# Side-chain swaps in a minibinder against an Anaerococcus lipase

The target was a GDSL-like lipase/acylhydrolase from Anaerococcus. Its binding site consisted mostly of loops, with a few helical residues, and mixed hydrophobic side chains with acidic ones and exposed backbone.

Target sequence: MRILALGDSFTQGYLVECNNYTRFLTKAGFEIINFGINGSTSSDMVKRYEKIKNKYKNVDYLIIFGGSNDFLNGQSVNLAYSNVKSILNLSTARKNIIIIPPLIEEEDSYPIYGYVNEKINEFAKKLLDFDCLKVDSRKIKPYYLDGLHMGKIFHEKLACEILKIIEDDINE

Starting binder, 69 residues: MSPQQTQADYDFLRRLYRGNIRGMDDATLERHAAEVEALLATRPAPNIRFLAQRYLNRVRAELERRRAR

Structure prediction before any mutation:
Amino acid sequence: MRILALGDSFTQGYLVECNNYTRFLTKAGFEIINFGINGSTSSDMVKRYEKIKNKYKNVDYLIIFGGSNDFLNGQSVNLAYSNVKSILNLSTARKNIIIIPPLIEEEDSYPIYGYVNEKINEFAKKLLDFDCLKVDSRKIKPYYLDGLHMGKIFHEKLACEILKIIEDDINE
Amino acid sequence: MSPQQTQADYDFLRRLYRGNIRGMDDATLERHAAEVEALLATRPAPNIRFLAQRYLNRVRAELERRRAR
């Protein structure tokens, strides 16, 4: 089975080298096509997917994992939602999987971090509108390395959640 | 900011974050703080600024912790 992973630094594996969630999926027997790029917004992801989708038609799963950089850059929830909708409309995957991005680590001295998390939570609510598979990474215990990016344990647990929904989908 | 500069900033911060702040001597911590302050002075992309500021805060907090002992 082939999985195309469209995303940002979480998907590229920033700070975790060979311990990002896509490597755990490879170890579980999936062919992973990784299109994560550090710092990508959902707008960057739309443009990237438009360029590559015809080369990677009819993958078994498309993972869409973005939004954190949108809100860190002050972009709107409505724009991020519209971009995910565009990716879903372009998708030729048998099934789509949206990963809701995790919250960032807040600091009392920096209230702007709380505003970013309010946007992530609003985005998560809007993503429920889409009729596709979803994994809510906010429910995984965070293991912050730099206040945004997560350690190996988070990535392993995220891969486990993705595998669970794939197993359920296959057994239908 | 150019995509190349943003990736270079990610690589720079990765090298700092791979280190153990609590295991560095004071001179190394002060040098890293100065390097990150220089990065912030370039007005990098907001997501880079977030990561840079958090590293700087951690270095400053560790130096303050050592001075309080």

All structures and binding changes here were predicted by computation, not observed. Each mutant was made from the best binder so far, called the parent sequence, and compared with it.

## 1. Y10->F/R58->Q

With Y10->F/R58->Q, the binder was predicted to grip the target worse. On binder helix 1, F10 lacked the hydroxyl but kept the tyrosine's contacts with target Y14, N38 and G39. On helix 3, Q58 lost the arginine's hydrogen bond to the backbone of target L145. The contacts did not settle which swap was responsible.

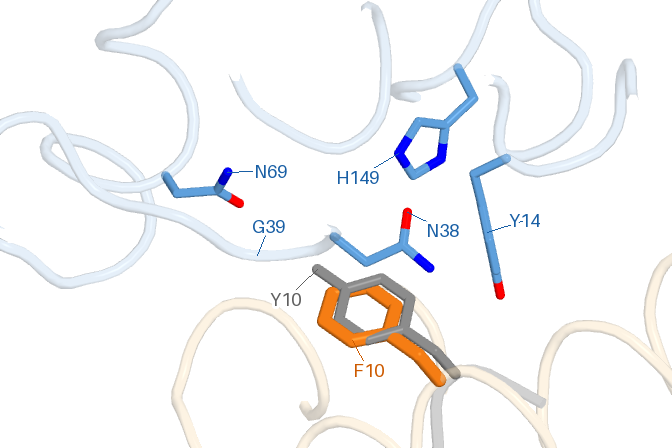
Binder Y10->F near target Y14, N38 and G39, with the old side chain gray, the new one orange and target residues blue. Throughout, dashed lines are the polar contacts of just the one model drawn; a bond that most other predictions lack is treated as absent in the text.

## 2. A8->R/R22->E/A45->L

With A8->R/R22->E/A45->L in place, the modelled binder appeared to outbind the parent sequence. Binder positions 8 and 22 made no lasting target contact before or after. The new loop residue L45 only grazed target N73, while nearby binder N47 gained packing against that residue. This may have helped, but no single swap could be credited. All three were carried forward.

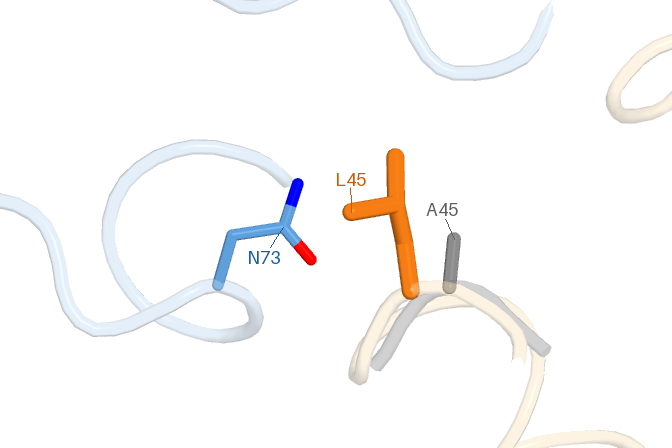
Binder A45->L beside target N73.

## 3. L13->W/F50->V

The L13->W/F50->V mutant was expected to bind far more weakly than the parent sequence, and it could not be placed reliably. Binder F50 had rested against target L72, I104, Y113, G147 and L148, whereas L13 had only brushed target Y14. Valine was probably too small for that hydrophobic patch, though the bulky tryptophan may also have interfered.

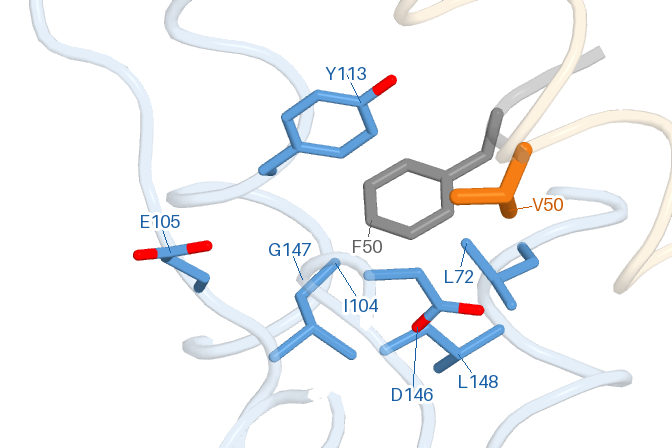
Binder F50->V among target L72, I104, Y113 and L148.

## 4. Q7->I/R18->G

Q7->I/R18->G on the binder sent predicted binding sharply down, leaving its position uncertain. Binder Q7 had hydrogen-bonded to the backbone of target N38, and R18 had formed a salt bridge with target E17. Neither new side chain could make those bonds, and glycine may also have loosened helix 1.

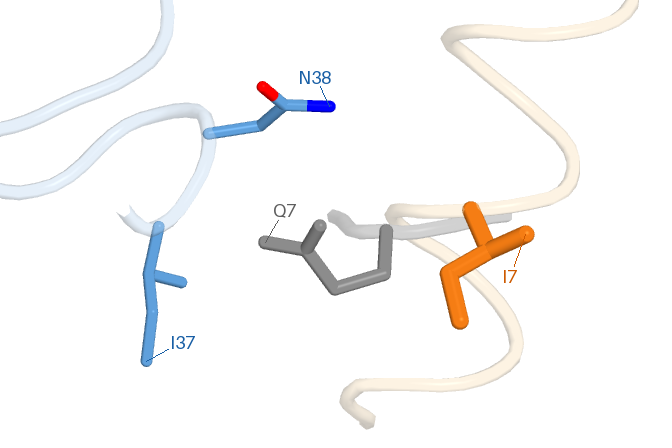
Binder Q7->I beside target I37 and N38.

## 5. R54->K/R58->T

As for R54->K/R58->T, the binder ended up with better predicted binding. Its K54 kept the salt bridges to target E105 and E107, hydrogen-bonded to the backbone of E105 in place of D146, and added packing against target Y113 and D146. The slimmer lysine may have fitted this acidic corner better.

Binder T58 lost the bond to target L145, suggesting that this bond was dispensable and a poor explanation for the first mutant. Binder L51 and N57 also let go of target L148 and Y110, respectively. Both swaps joined the parent sequence.

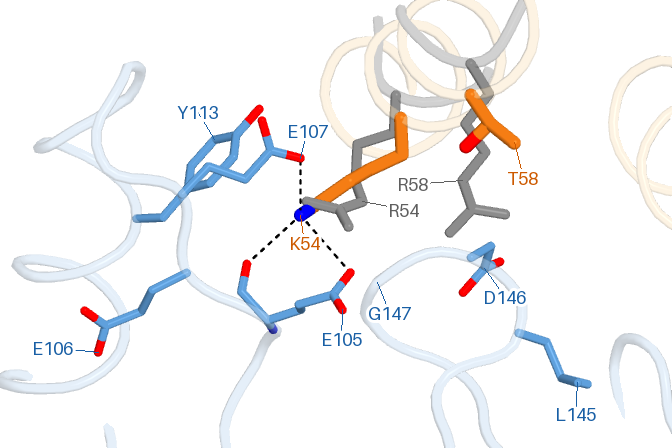
Binder R54->K/R58->T with target E105, E107, Y113, L145 and D146.

## 6. Y17->T/N47->H/L51->M

According to the prediction, Y17->T/N47->H/L51->M bound far worse than the parent sequence. Binder T17 still touched target L15 but no longer reached L145 or D146. Binder H47 traded the hydrogen bond to target N69 for one to N73, and M51 lost target H149. A new hydrogen bond from binder Q7 to target N38 apparently could not offset these losses.

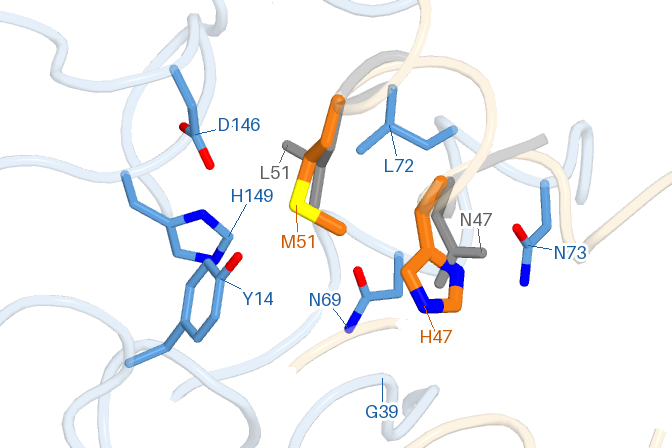
Binder N47->H/L51->M near target N69, N73, D146 and H149.

## 7. Q7->F/N57->H

With Q7->F/N57->H, the computed grip was much worse, and no dependable arrangement emerged. In the parent sequence, Q7 had hydrogen-bonded to the backbone of target N38, and N57 to target E107. Phenylalanine could not supply the first bond, and histidine may have had an unsuitable shape for the second.

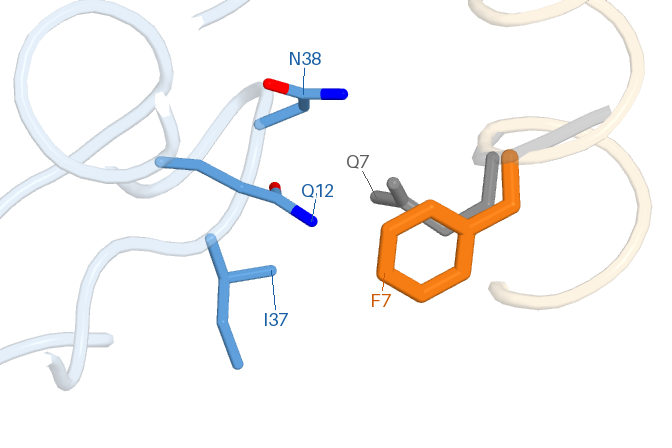
Binder Q7->F, laid onto the parent's pose, near target Q12, I37 and N38.

## 8. Y10->F/R18->E/F50->V

With Y10->F/R18->E/F50->V in place, predicted binding fell far short of the parent sequence, without a trustworthy complex. The swaps at binder positions 10 and 50 had each appeared in a weaker mutant, and shrinking F50 again seemed the likeliest cause. Binder R18 had by now only skimmed target L15 and E17, but a glutamate there might have been repelled by E17.

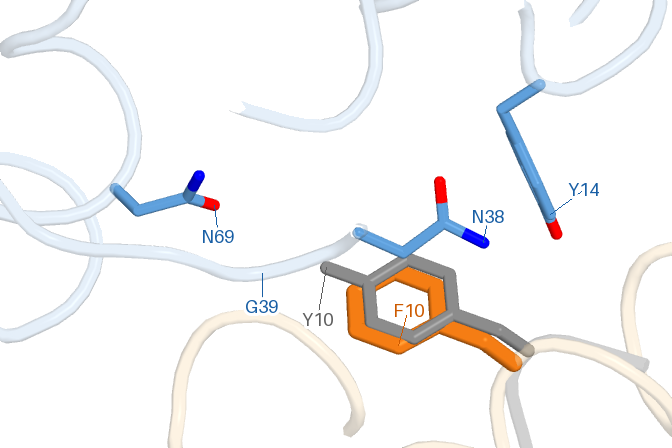
Binder Y10->F with target Y14, N38, G39 and N69.

## 9. F50->L/N57->D

The F50->L/N57->D mutant was expected to bind much more weakly. Binder L50 kept target Y113 and G147 but lost L72, I104 and L148, suggesting that hydrophobicity could not replace the ring's breadth. Binder D57 hydrogen-bonded to target Y110 but put a negative charge beside target E107, the asparagine's former partner. Elsewhere, binder Y17 and N47 lost target L15 and N73, respectively.

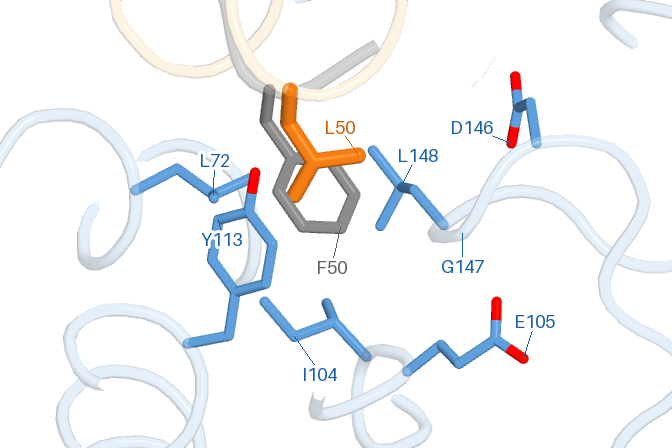
Binder F50->L among target L72, I104, Y113, G147 and L148.

## 10. Q7->M/R14->P/L45->T

Q7->M/R14->P/L45->T took computed binding steeply down, with no credible placement. Binder R14 had lain against target Y14 and L15, bonded to Y14 through backbone, and paired with target E17. Proline removed the charge and probably distorted helix 1. Methionine also lacked the amide that had reached target N38, while binder position 45 had little contact to lose.

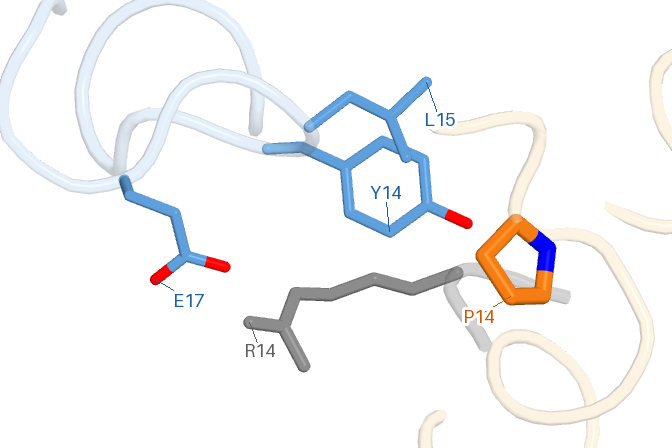
Binder R14->P, superimposed on the parent's pose, beside target Y14, L15 and E17.

## 11. G19->A/N47->E/K54->R

As for G19->A/N47->E/K54->R, the binder ended up far worse in predicted binding. Its E47 left target N69, L72 and N73 to hydrogen-bond with H149. Binder R54 kept both salt bridges but lost packing against target Y113 and D146. Binder position 19 stayed off the interface, although helix 1 shed contacts. Since earlier parents had tolerated R54, the glutamate was the stronger suspect.

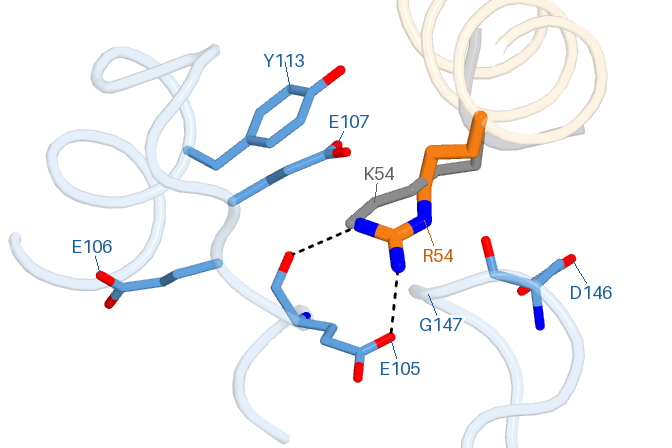
Binder K54->R with target E105, E107, Y113 and D146.

## 12. Y17->D/L45->R/F50->I

According to the prediction, Y17->D/L45->R/F50->I bound much worse, and the binder shifted on the target. Its D17 lost the tyrosine's packing against target L15, L145 and D146, perhaps repelled by that last residue. Binder I50 retained only target L72 and Y113, and R45 made just glancing contacts. The salt bridge from binder K54 to target E105 also disappeared.

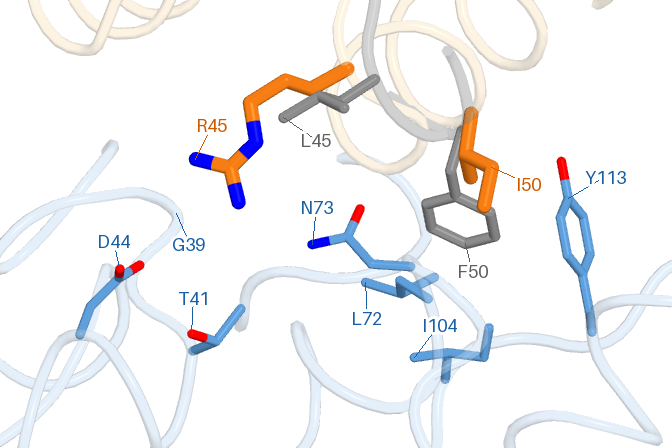
Binder L45->R/F50->I near target G39, T41, L72, N73 and Y113.

## 13. Y10->N/F50->S/N57->H

With Y10->N/F50->S/N57->H, the binder was predicted to grip far worse, and its orientation was unresolved. Small polar residues replaced both the ring lying against target Y14, N38 and G39 and the ring covering the hydrophobic patch, probably weakening the packing of both contacting helices. Binder H57 may also have disturbed the bond to target E107.

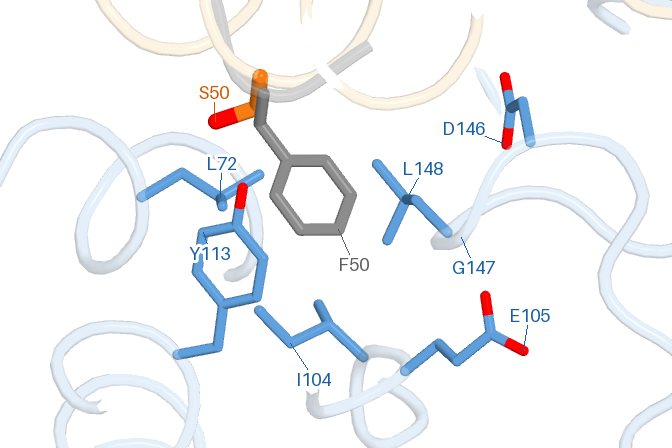
Binder F50->S, laid onto the parent's pose, among target L72, I104, Y113 and L148.

## 14. Q53->R/K54->L

With Q53->R/K54->L in place, the modelled binder appeared to underperform the parent sequence badly and found no convincing fit. Leucine could not replace the lysine's salt bridges to target E105 and E107, a plausible reason for the drop. Arginine may also have disrupted the hydrogen bond and packing that binder Q53 had made with target Y110.

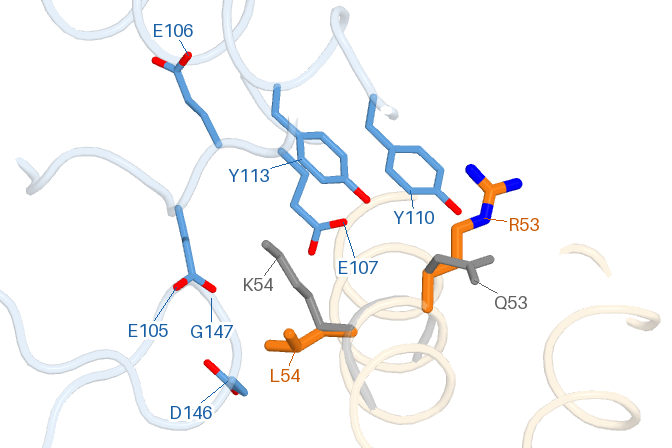
Binder Q53->R/K54->L, overlaid on the parent's pose, near target E105, E107 and Y110.

## 15. P46->T/F50->L

The P46->T/F50->L mutant was expected to bind far more weakly, with its geometry left in doubt. Binder P46 had sat against target N73 near the start of helix 3, where proline's rigidity may have been useful. Leucine at binder position 50 had already covered less of the hydrophobic patch in mutant 9.

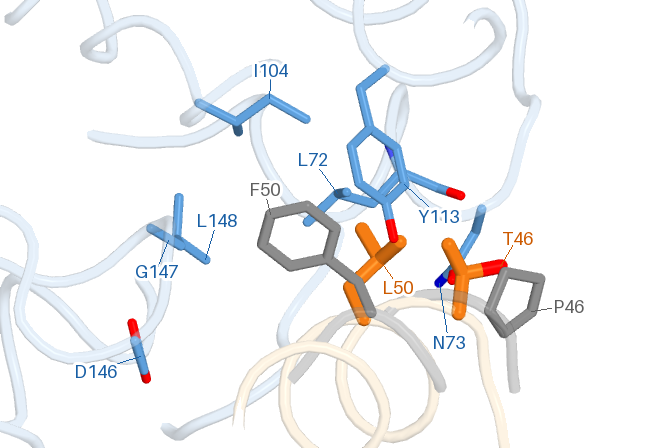
Binder P46->T/F50->L, laid onto the parent's pose, with target L72, N73, I104 and Y113.

## 16. P46->I/Q53->F

P46->I/Q53->F brought predicted binding far below the parent sequence, with no reliable complex to inspect. Isoleucine removed the binder's proline beside target N73, and phenylalanine could not reproduce the glutamine's hydrogen bond to target Y110. Either loss could have mattered.

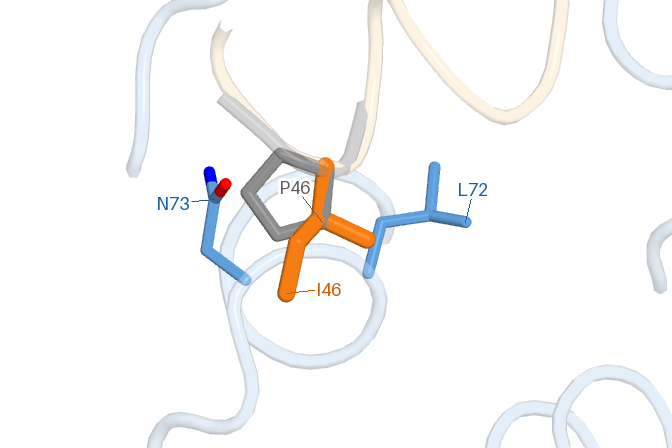
Binder P46->I beside target L72 and N73.

## The best design and what the target wants

The best design was mutant 5, carrying A8->R/R22->E/A45->L/R54->K/R58->T. It was predicted to bind far better than the start, with a confidently modelled interface.

Final sequence: MSPQQTQRDYDFLRRLYRGNIEGMDDATLERHAAEVEALLATRPLPNIRFLAQKYLNTVRAELERRRAR

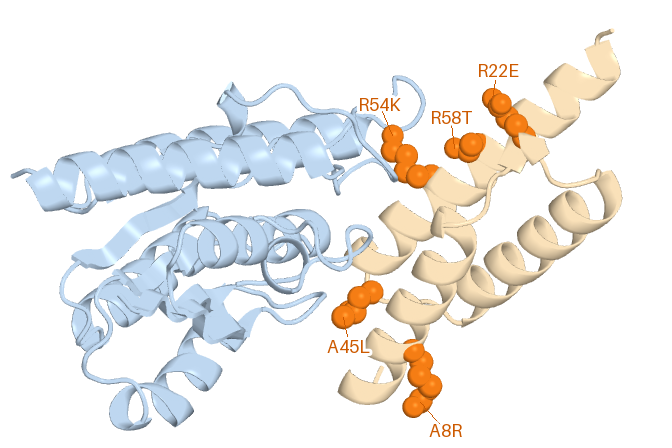
The final complex, with the target pale blue, the binder pale orange and side chains that differ from the start as orange spheres.

On binder helix 3, the predictions favored a broad aromatic ring, F50, against target L72, I104, Y113, G147 and L148. They also favored a positive charge at binder position 54, lysine in the best design, for target E105 and E107. Around these, the binder's neutral amides N47, Q53 and N57 hydrogen-bonded to target N69, Y110 and E107, respectively, while its P46 and L51 added packing.

On helix 1, they favored keeping Q7 for the backbone of target N38, the rings of Y10 and Y17 against the target's loops, and R14 opposite target E17.

The changes to avoid, by these predictions, were smaller side chains at binder positions 17 and 50, acids at 17, 47 or 57, hydrophobic replacements for the hydrogen-bonding residues, loss of P46, and helix breakers in helix 1. Every mutant combined swaps, so each preference remained an inference, with F50 the most consistently supported.